Mutational analysis of a nanobody against a Pseudomonas DUF1795 domain-containing protein

The target, a DUF1795 domain-containing protein from Pseudomonas, had the sequence: MPAEISQKDGLTLTILPCPSGRPGCILVRLTGTALQAEIASEKNSAGDVPQPLEEFFMLAAQLEEGVTQDWLSEGQDLAFSASKDPFFPEGVFLRIYLGSTSDDDCDWQINGSLLLTPPQIALFAEKLKQI

The starting nanobody (VHH) had the sequence: EVQLLESGGGEVQPGGSLRLSCAASGFTLGDYSMSWYRQAPGKQREWVSTIHPLGITLYAESVKGRFTISRDNAKNTLYLQMSSLRAEDTAVYYCAKRKGSGGSRYDPDNYYWGQGTLVTVKP

Predicted starting complex, target first:
């Protein structure tokens, strides 16, 4: 049920439905050897015409050189940016932002990145459709 | 205490340009999503543009290609470069810092607001 994608010897991104079952609510985890972070966020993008999160990843799997695909949640606590590296033509460089968005004083944010292949990303996108 | 002070508004002819600034204090601007909103007389406050800490920018369809959001993290200042201005761009422009996650970007209770700066595009 969770969708999960990893860079070898690097970070793992995991997305799953919120325990509440609230429509559009997702838990997003970024984990590594010395890192464990999780936020609750939503699948809806910011903008007048929402872009489904799985569509962002489908486009990321099909990136042309010099193109950057971006995605930002409605609440802006979750963001992704995908680009091709000209030195690694088989690879897609995925940047990830997770931010604590509480109005309280406990603010934090984490930036991470993964170097992934188009087939990995396409499979991840297919799994996201079921969440 | 979060403080946002907009400046740069004024009168301009159609087709003209203005640059708005928002000086921020009480927080590090580059760590948070920052937005511009506008409100014309008798209308609801309307989202214009957002810049995210990751550098992702978003624009309302009505301003795409004409407005550019940017920031200078060293000066803790947010900018809106407006060009090809039209009469319908006349509004008070507000700098906004998102309070937290979730909720609609159209709900004004989700933001800290500046005082606004008036932009008038003459007919």
């Amino acid at each position: 049920m969770p969708a999960e994608i990893s860079q070898k010897d690097g970070l793992t991104l995991t997305i799953l439905p919120c325990p509440s079952g609230r429509p559009g609510c997702i838990l997003v985890r970024l984990t590594g050897t010395a890192l464990q972070a999780e936020i609750a966020s939503e699948k809806n993008s910011a903008g007048d015409v929402p872009q489904p999160l799985e569509e962002f990843f489908m486009l990321a799997a099909q990136l042309e050189e010099g193109v950057t695909q971006d995605w930002l949640s409605e609440g802006q606590d979750l963001a992704f940016s995908a680009s091709k590296d000209p030195f690694f033509p088989e690879g897609v460089f995925l940047r990830i932002y997770l931010g604590s968005t509480s109005d309280d004083d406990c603010d934090w944010q984490i930036n991470g990145s993964l170097l992934l292949t188009p087939p990995q990303i396409a499979l991840f996108a297919e799994k996201l459709k079921q969440i | 205490e979060v403080q946002l002070l907009e400046s740069g508004g004024g009168e301009v002819q159609p087709g003209g340009s203005l640059r708005l600034s928002c000086a921020a204090s009480g927080f590090t601007l580059g760590d948070y999503s920052m937005s511009w909103y506008r409100q014309a007389p008798g209308k609801q406050r309307e989202w214009v543009s957002t810049i995210h800490p990751l550098g992702i920018t978003l624009y309302a369809e009505s301003v795409k290609g004409r407005f550019t959001i940017s920031r200078d993290n060293a000066k803790n200042t947010l900018y809106l470069q407006m060009s090809s201005l039209r009469a319908e761009d006349t509004a008070v422009y507000y700098c906004a810092k998102r309070k937290g996650s979730g909720g609609s970007r159209y709900d004004p209770d989700n933001y800290y607001w500046g005082q606004g700066t008036l932009v008038t595009v003459k007919p």

The site spanned several target strands and adjoining loops. The binder's CDR2 lay against target L72, A79 and Y97, its CDR1 reached target Q76 and Q109, and its CDR3 met loops bearing the acidic D48, E74 and D77. Nothing was measured in a laboratory: structures and outcomes alike were computed. Numbering is sequential along each chain and follows no antibody scheme. Each step mutated the working design, meaning the best binder so far.

Step 1 introduced T50→H + L54→V in CDR2. T50 had grazed target Q76, while L54 had rested against target A79, R95 and Y97. The variant was predicted to bind more weakly than the working design. It had no reliable pose, so the contacts offered no explanation.

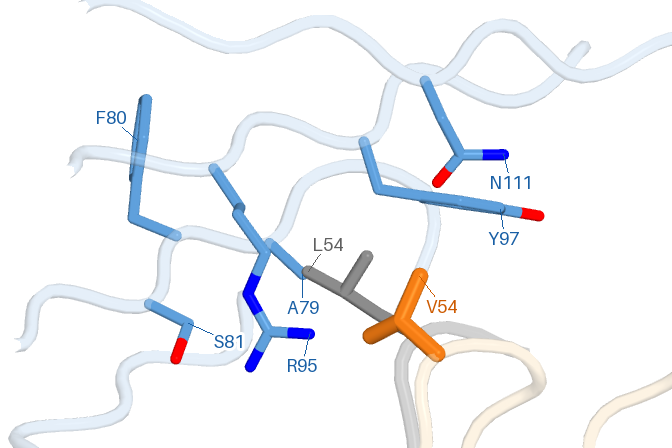
Binder L54→V beside target A79, R95 and Y97, with the old side chain gray, the new one orange and target residues blue. The close-ups each come from a single predicted structure, whose polar contacts are dashed; the discussion ignores those that don't recur across predictions.

Step 2 combined I56→F + S101→V. In CDR2, I56 had touched target D70; in CDR3, S101 had contacted target D77 and hydrogen-bonded to target T101. The modelled interaction was disfavoured, and the pose was uncertain. Losing the serine hydroxyl may have mattered, as may the added bulk at position 56.

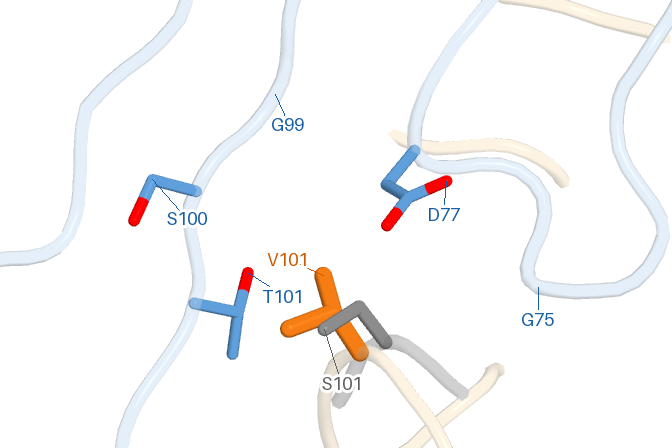
Binder S101→V near target D77, S100 and T101.

Step 3 made H52→T alone. This CDR2 histidine had nestled among target L72, Q76 and Y97, hydrogen-bonding to the Q76 backbone. Predicted binding was reduced. No dependable pose emerged, but threonine was plausibly too short to replace the ring's packing and hydrogen bond.

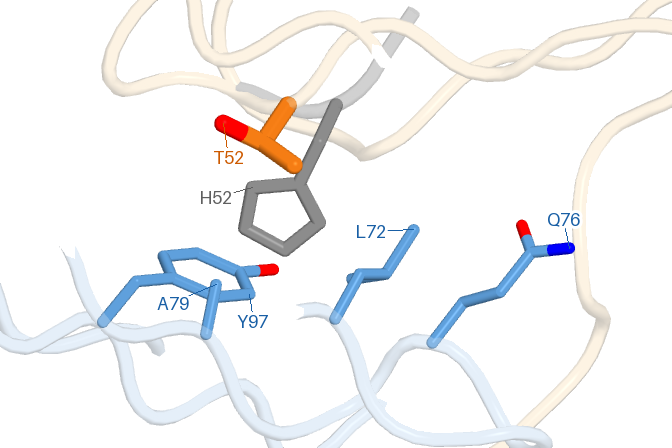
Binder H52→T among target L72, Q76 and Y97.

Step 4 paired L54→Y + K99→H, replacing the leucine against target A79, R95 and Y97 and a CDR3 lysine that had brushed target S102. The pair was a predicted loss for binding. The variant could not be placed with confidence, and neither mutation could be singled out.

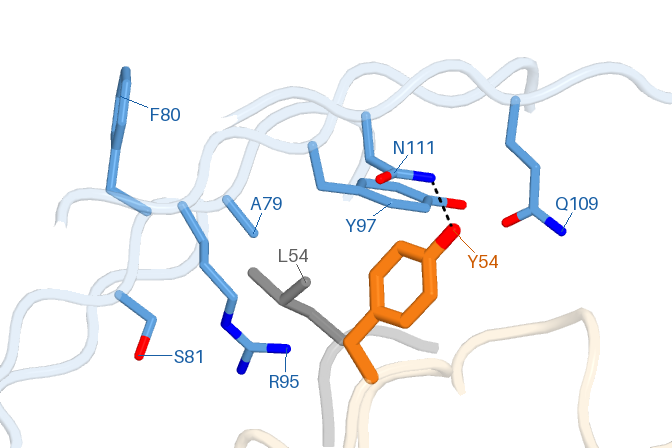
Binder L54→Y near target A79, R95, Y97 and Q109.

Step 5 tried L54→Y + Y111→H, changing the same leucine and a CDR3 tyrosine in marginal contact with target Q76. The computed result was worse than the working design, again without a clear pose. Tyrosine at position 54 was common to this step and the previous one, although it had not been isolated.

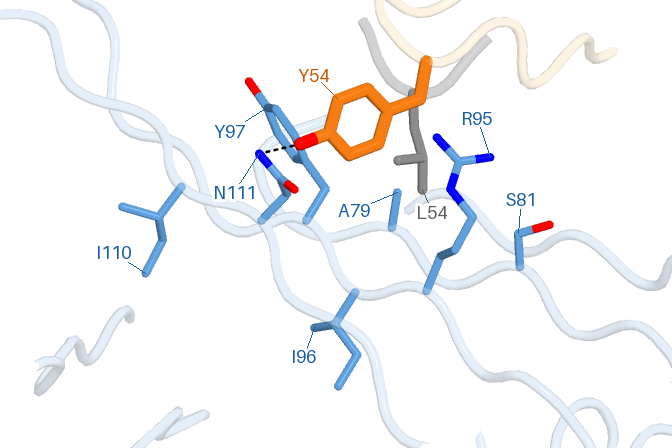
Binder L54→Y near target R95, I96, Y97 and N111.

Step 6 introduced H52→Y + G102→L. H52 had sat against target L72, Q76 and Y97, and G102 in CDR3 had skimmed target G75. The variant was expected to be a weaker binder, and its placement was unresolved. Either larger side chain might have crowded the target loop, and leucine might also have restricted the CDR3 backbone.

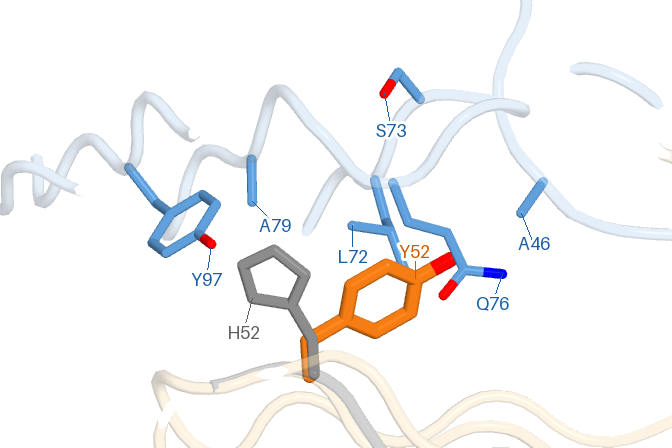
Binder H52→Y, laid onto the earlier design's pose, beside target L72, Q76 and Y97.

Step 7 made S33→T + I56→V. In CDR1, S33 had lain against target Q76 and hydrogen-bonded to it, while I56 had met target D70. Interaction was predicted to be disfavoured. Without a trustworthy pose, the cost of these conservative changes remained unexplained.

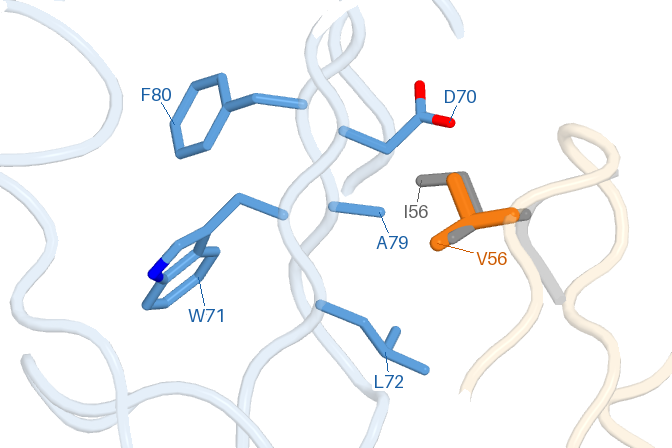
Binder I56→V near target D70, W71 and L72.

Step 8 combined D31→L + S33→Y, replacing CDR1 residues that had hydrogen-bonded to target Q109 and Q76, respectively. Modelled binding fell, and no firm pose was found. Leucine's side chain cannot hydrogen-bond and tyrosine is far bulkier than serine, so either could have disturbed these polar contacts.

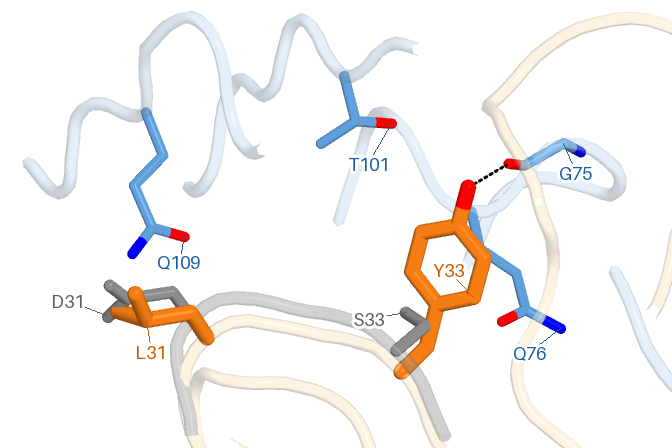
Binder D31→L + S33→Y near target Q76 and Q109.

Step 9 paired I56→L + Y111→Q. I56 had rested on target D70, whereas Y111 had scarcely reached target Q76. This was a predicted setback for binding, with a pose too uncertain to reveal why. The starting sequence remained the working design.

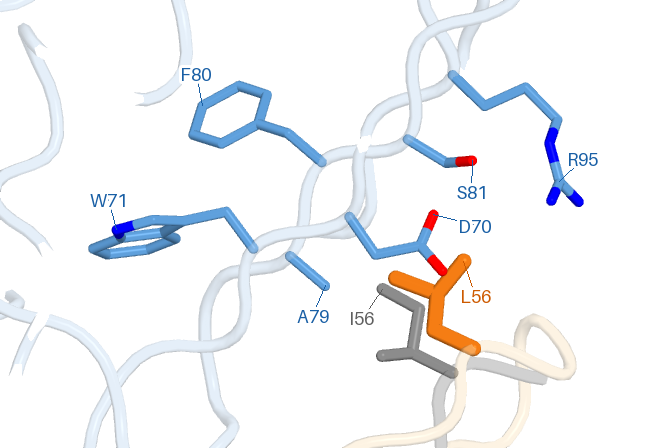
Binder I56→L near target D70, W71 and A79.

Step 10 introduced D31→E + L54→F. D31 had hydrogen-bonded to target Q109, and L54 had contacted target A79, R95 and Y97. The computed result was better, and both mutations were carried forward. F54 kept the leucine's partners and added target F80, I96 and N111, while E31 only grazed Q109. Binder I56 gained contact with target L72, and binder P53 lost target Y97. Broader packing across the strands may have helped, but the two mutations were not separated.

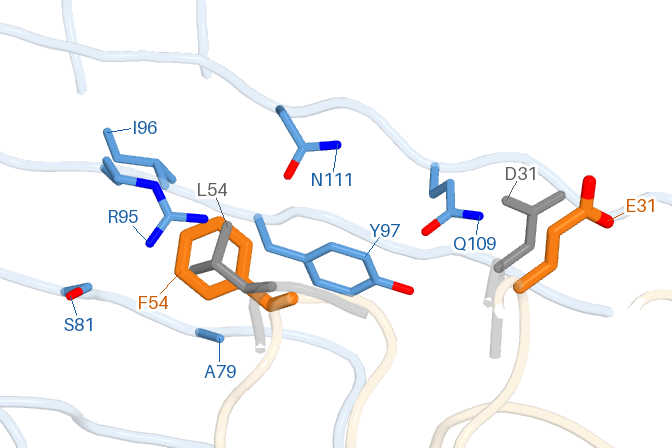
Binder D31→E + L54→F near target R95, Y97, Q109 and N111.

Step 11 tried F54→Y + L58→F in CDR2. F54 had covered the strand patch around target A79 and Y97, and L58 had touched target A46 and L72. The variant was predicted to bind far more weakly than the working design and had no reliable pose. A poorly accommodated tyrosine would fit steps 4 and 5 too, although the new ring at position 58 could have contributed.

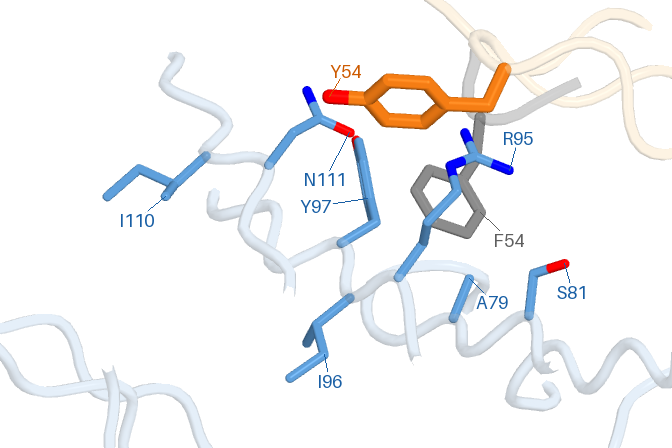
Binder F54→Y, laid onto the earlier design's pose, near target A79, R95 and Y97.

Step 12 made F54→T alone, removing the ring that had contacted target A79, F80, R95, I96, Y97 and N111. The modelled interaction was favoured, and T54 entered the working design. Threonine touched only target Y97, while binder framework residue E61 gained contact with target D48. Extensive packing at position 54 was evidently dispensable. A small polar residue may have let the binder settle differently, though the contacts did not establish this.

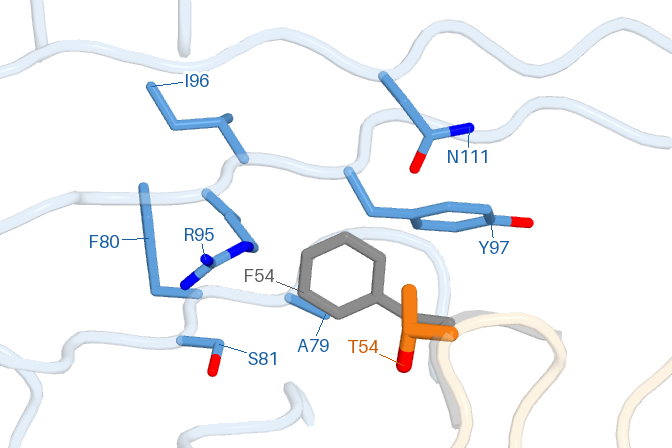
Binder F54→T beside target A79, R95 and Y97.

Step 13 combined Y32→L + Y106→L, replacing CDR1 and CDR3 tyrosines that had hydrogen-bonded to target D107 and D48, respectively. Predicted binding was about unchanged, and neither mutation was kept. The leucines made no lasting target contact; binder R105 gained packing against target E74, and binder E61 lost target D48. The tyrosines' hydrogen bonds perhaps offered little net benefit, as is common where water competes.

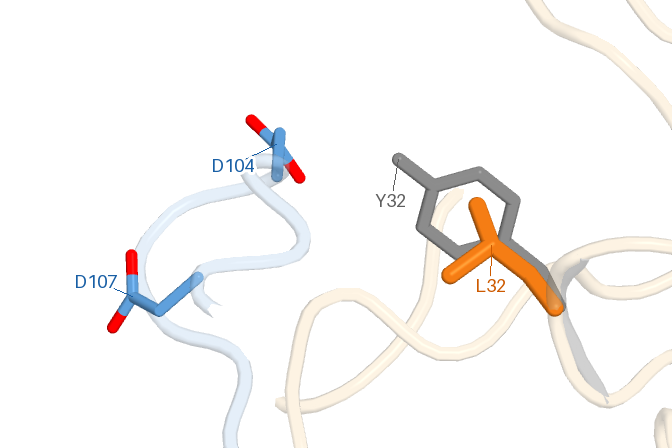
Binder Y32→L near target D104 and D107.

Step 14 paired S101→P + R105→S in CDR3. S101 had touched target D77 and hydrogen-bonded to target T101. R105 had formed salt bridges with target D48 and E74 and hydrogen bonds with target G47 and E74. The pair was a large predicted gain for binding and was carried forward. P101 lay against target D77, G99, S100 and C106 and kept the backbone hydrogen bond to T101. S105 hydrogen-bonded with target E74, but the salt bridges were gone. Binder Y32 gained a hydrogen bond to target D105, framework W47 met target D48, and binder E61 shifted from target D48 to V49. Proline may have stiffened the loop in a fitting shape, and serine may have made room for the framework, but their shares were unknown.

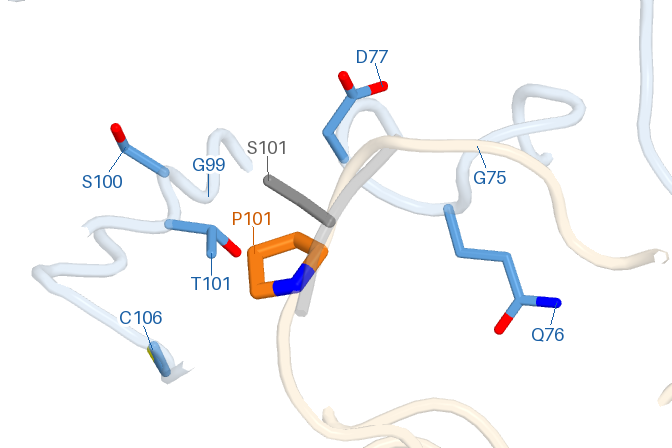
Binder S101→P among target D77, G99, S100, T101 and C106.

Step 15 made P101→L alone, replacing the proline against target D77, G99, S100 and C106. The computed result was far worse, so proline stayed. Leucine kept most contacts, including the backbone hydrogen bond to target T101, but exchanged target C106 for Q76. Binder R98 lost its hydrogen bond to the target G75 backbone, while binder Y106 gained one to the target G47 backbone. This suggested that proline's compact, constrained ring mattered more than hydrophobicity alone.

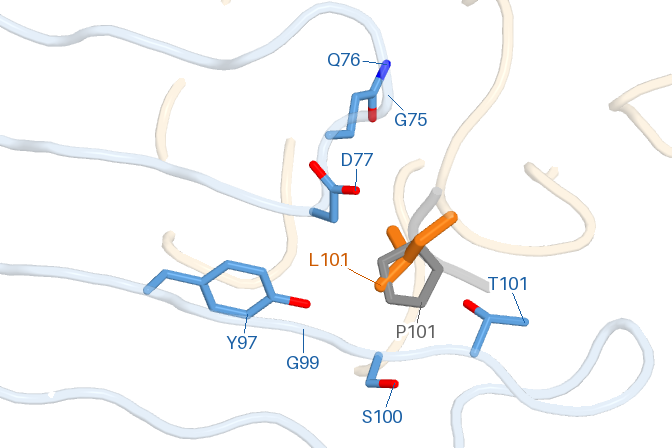
Binder P101→L among target Q76, D77, G99 and T101.

The best design overall came from step 14. It carried D31→E + L54→T + S101→P + R105→S and was predicted to bind far better than the start, with a confidently modelled interface. Its sequence was: EVQLLESGGGEVQPGGSLRLSCAASGFTLGEYSMSWYRQAPGKQREWVSTIHPTGITLYAESVKGRFTISRDNAKNTLYLQMSSLRAEDTAVYYCAKRKGPGGSSYDPDNYYWGQGTLVTVKP

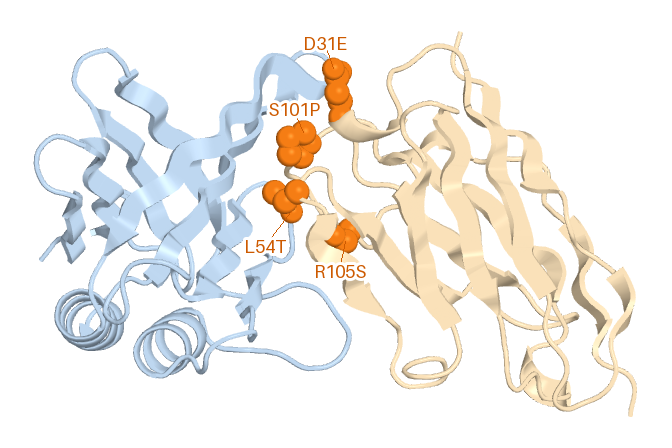
The whole final complex, with the target pale blue, the binder pale orange and side chains that differ from the start as orange spheres.

Taken together, the predictions favoured a binder with histidine at position 52 against target L72, Q76 and Y97, flanked by aliphatic I56 and L58, and a small hydrogen-bonding S33 facing target Q76. Of these, only position 52 was tested alone. At position 54, threonine against target Y97 was preferred to phenylalanine, and every variant with tyrosine there fared worse. In CDR3, the predictions favoured proline at 101, together with glycine at 102 and serine at 105, which hydrogen-bonded to target G75 and E74, respectively. Binder E31, Y32, R98 and K99 added further hydrogen bonds, and framework W47 and E61 met the target loop around D48. Salt bridges from position 105 were not required, despite the acidic surroundings. The changes to avoid were threonine at 52, leucine at 101 and, less certainly because they came in pairs, bulkier residues at 33, 52, 56, 58 and 102.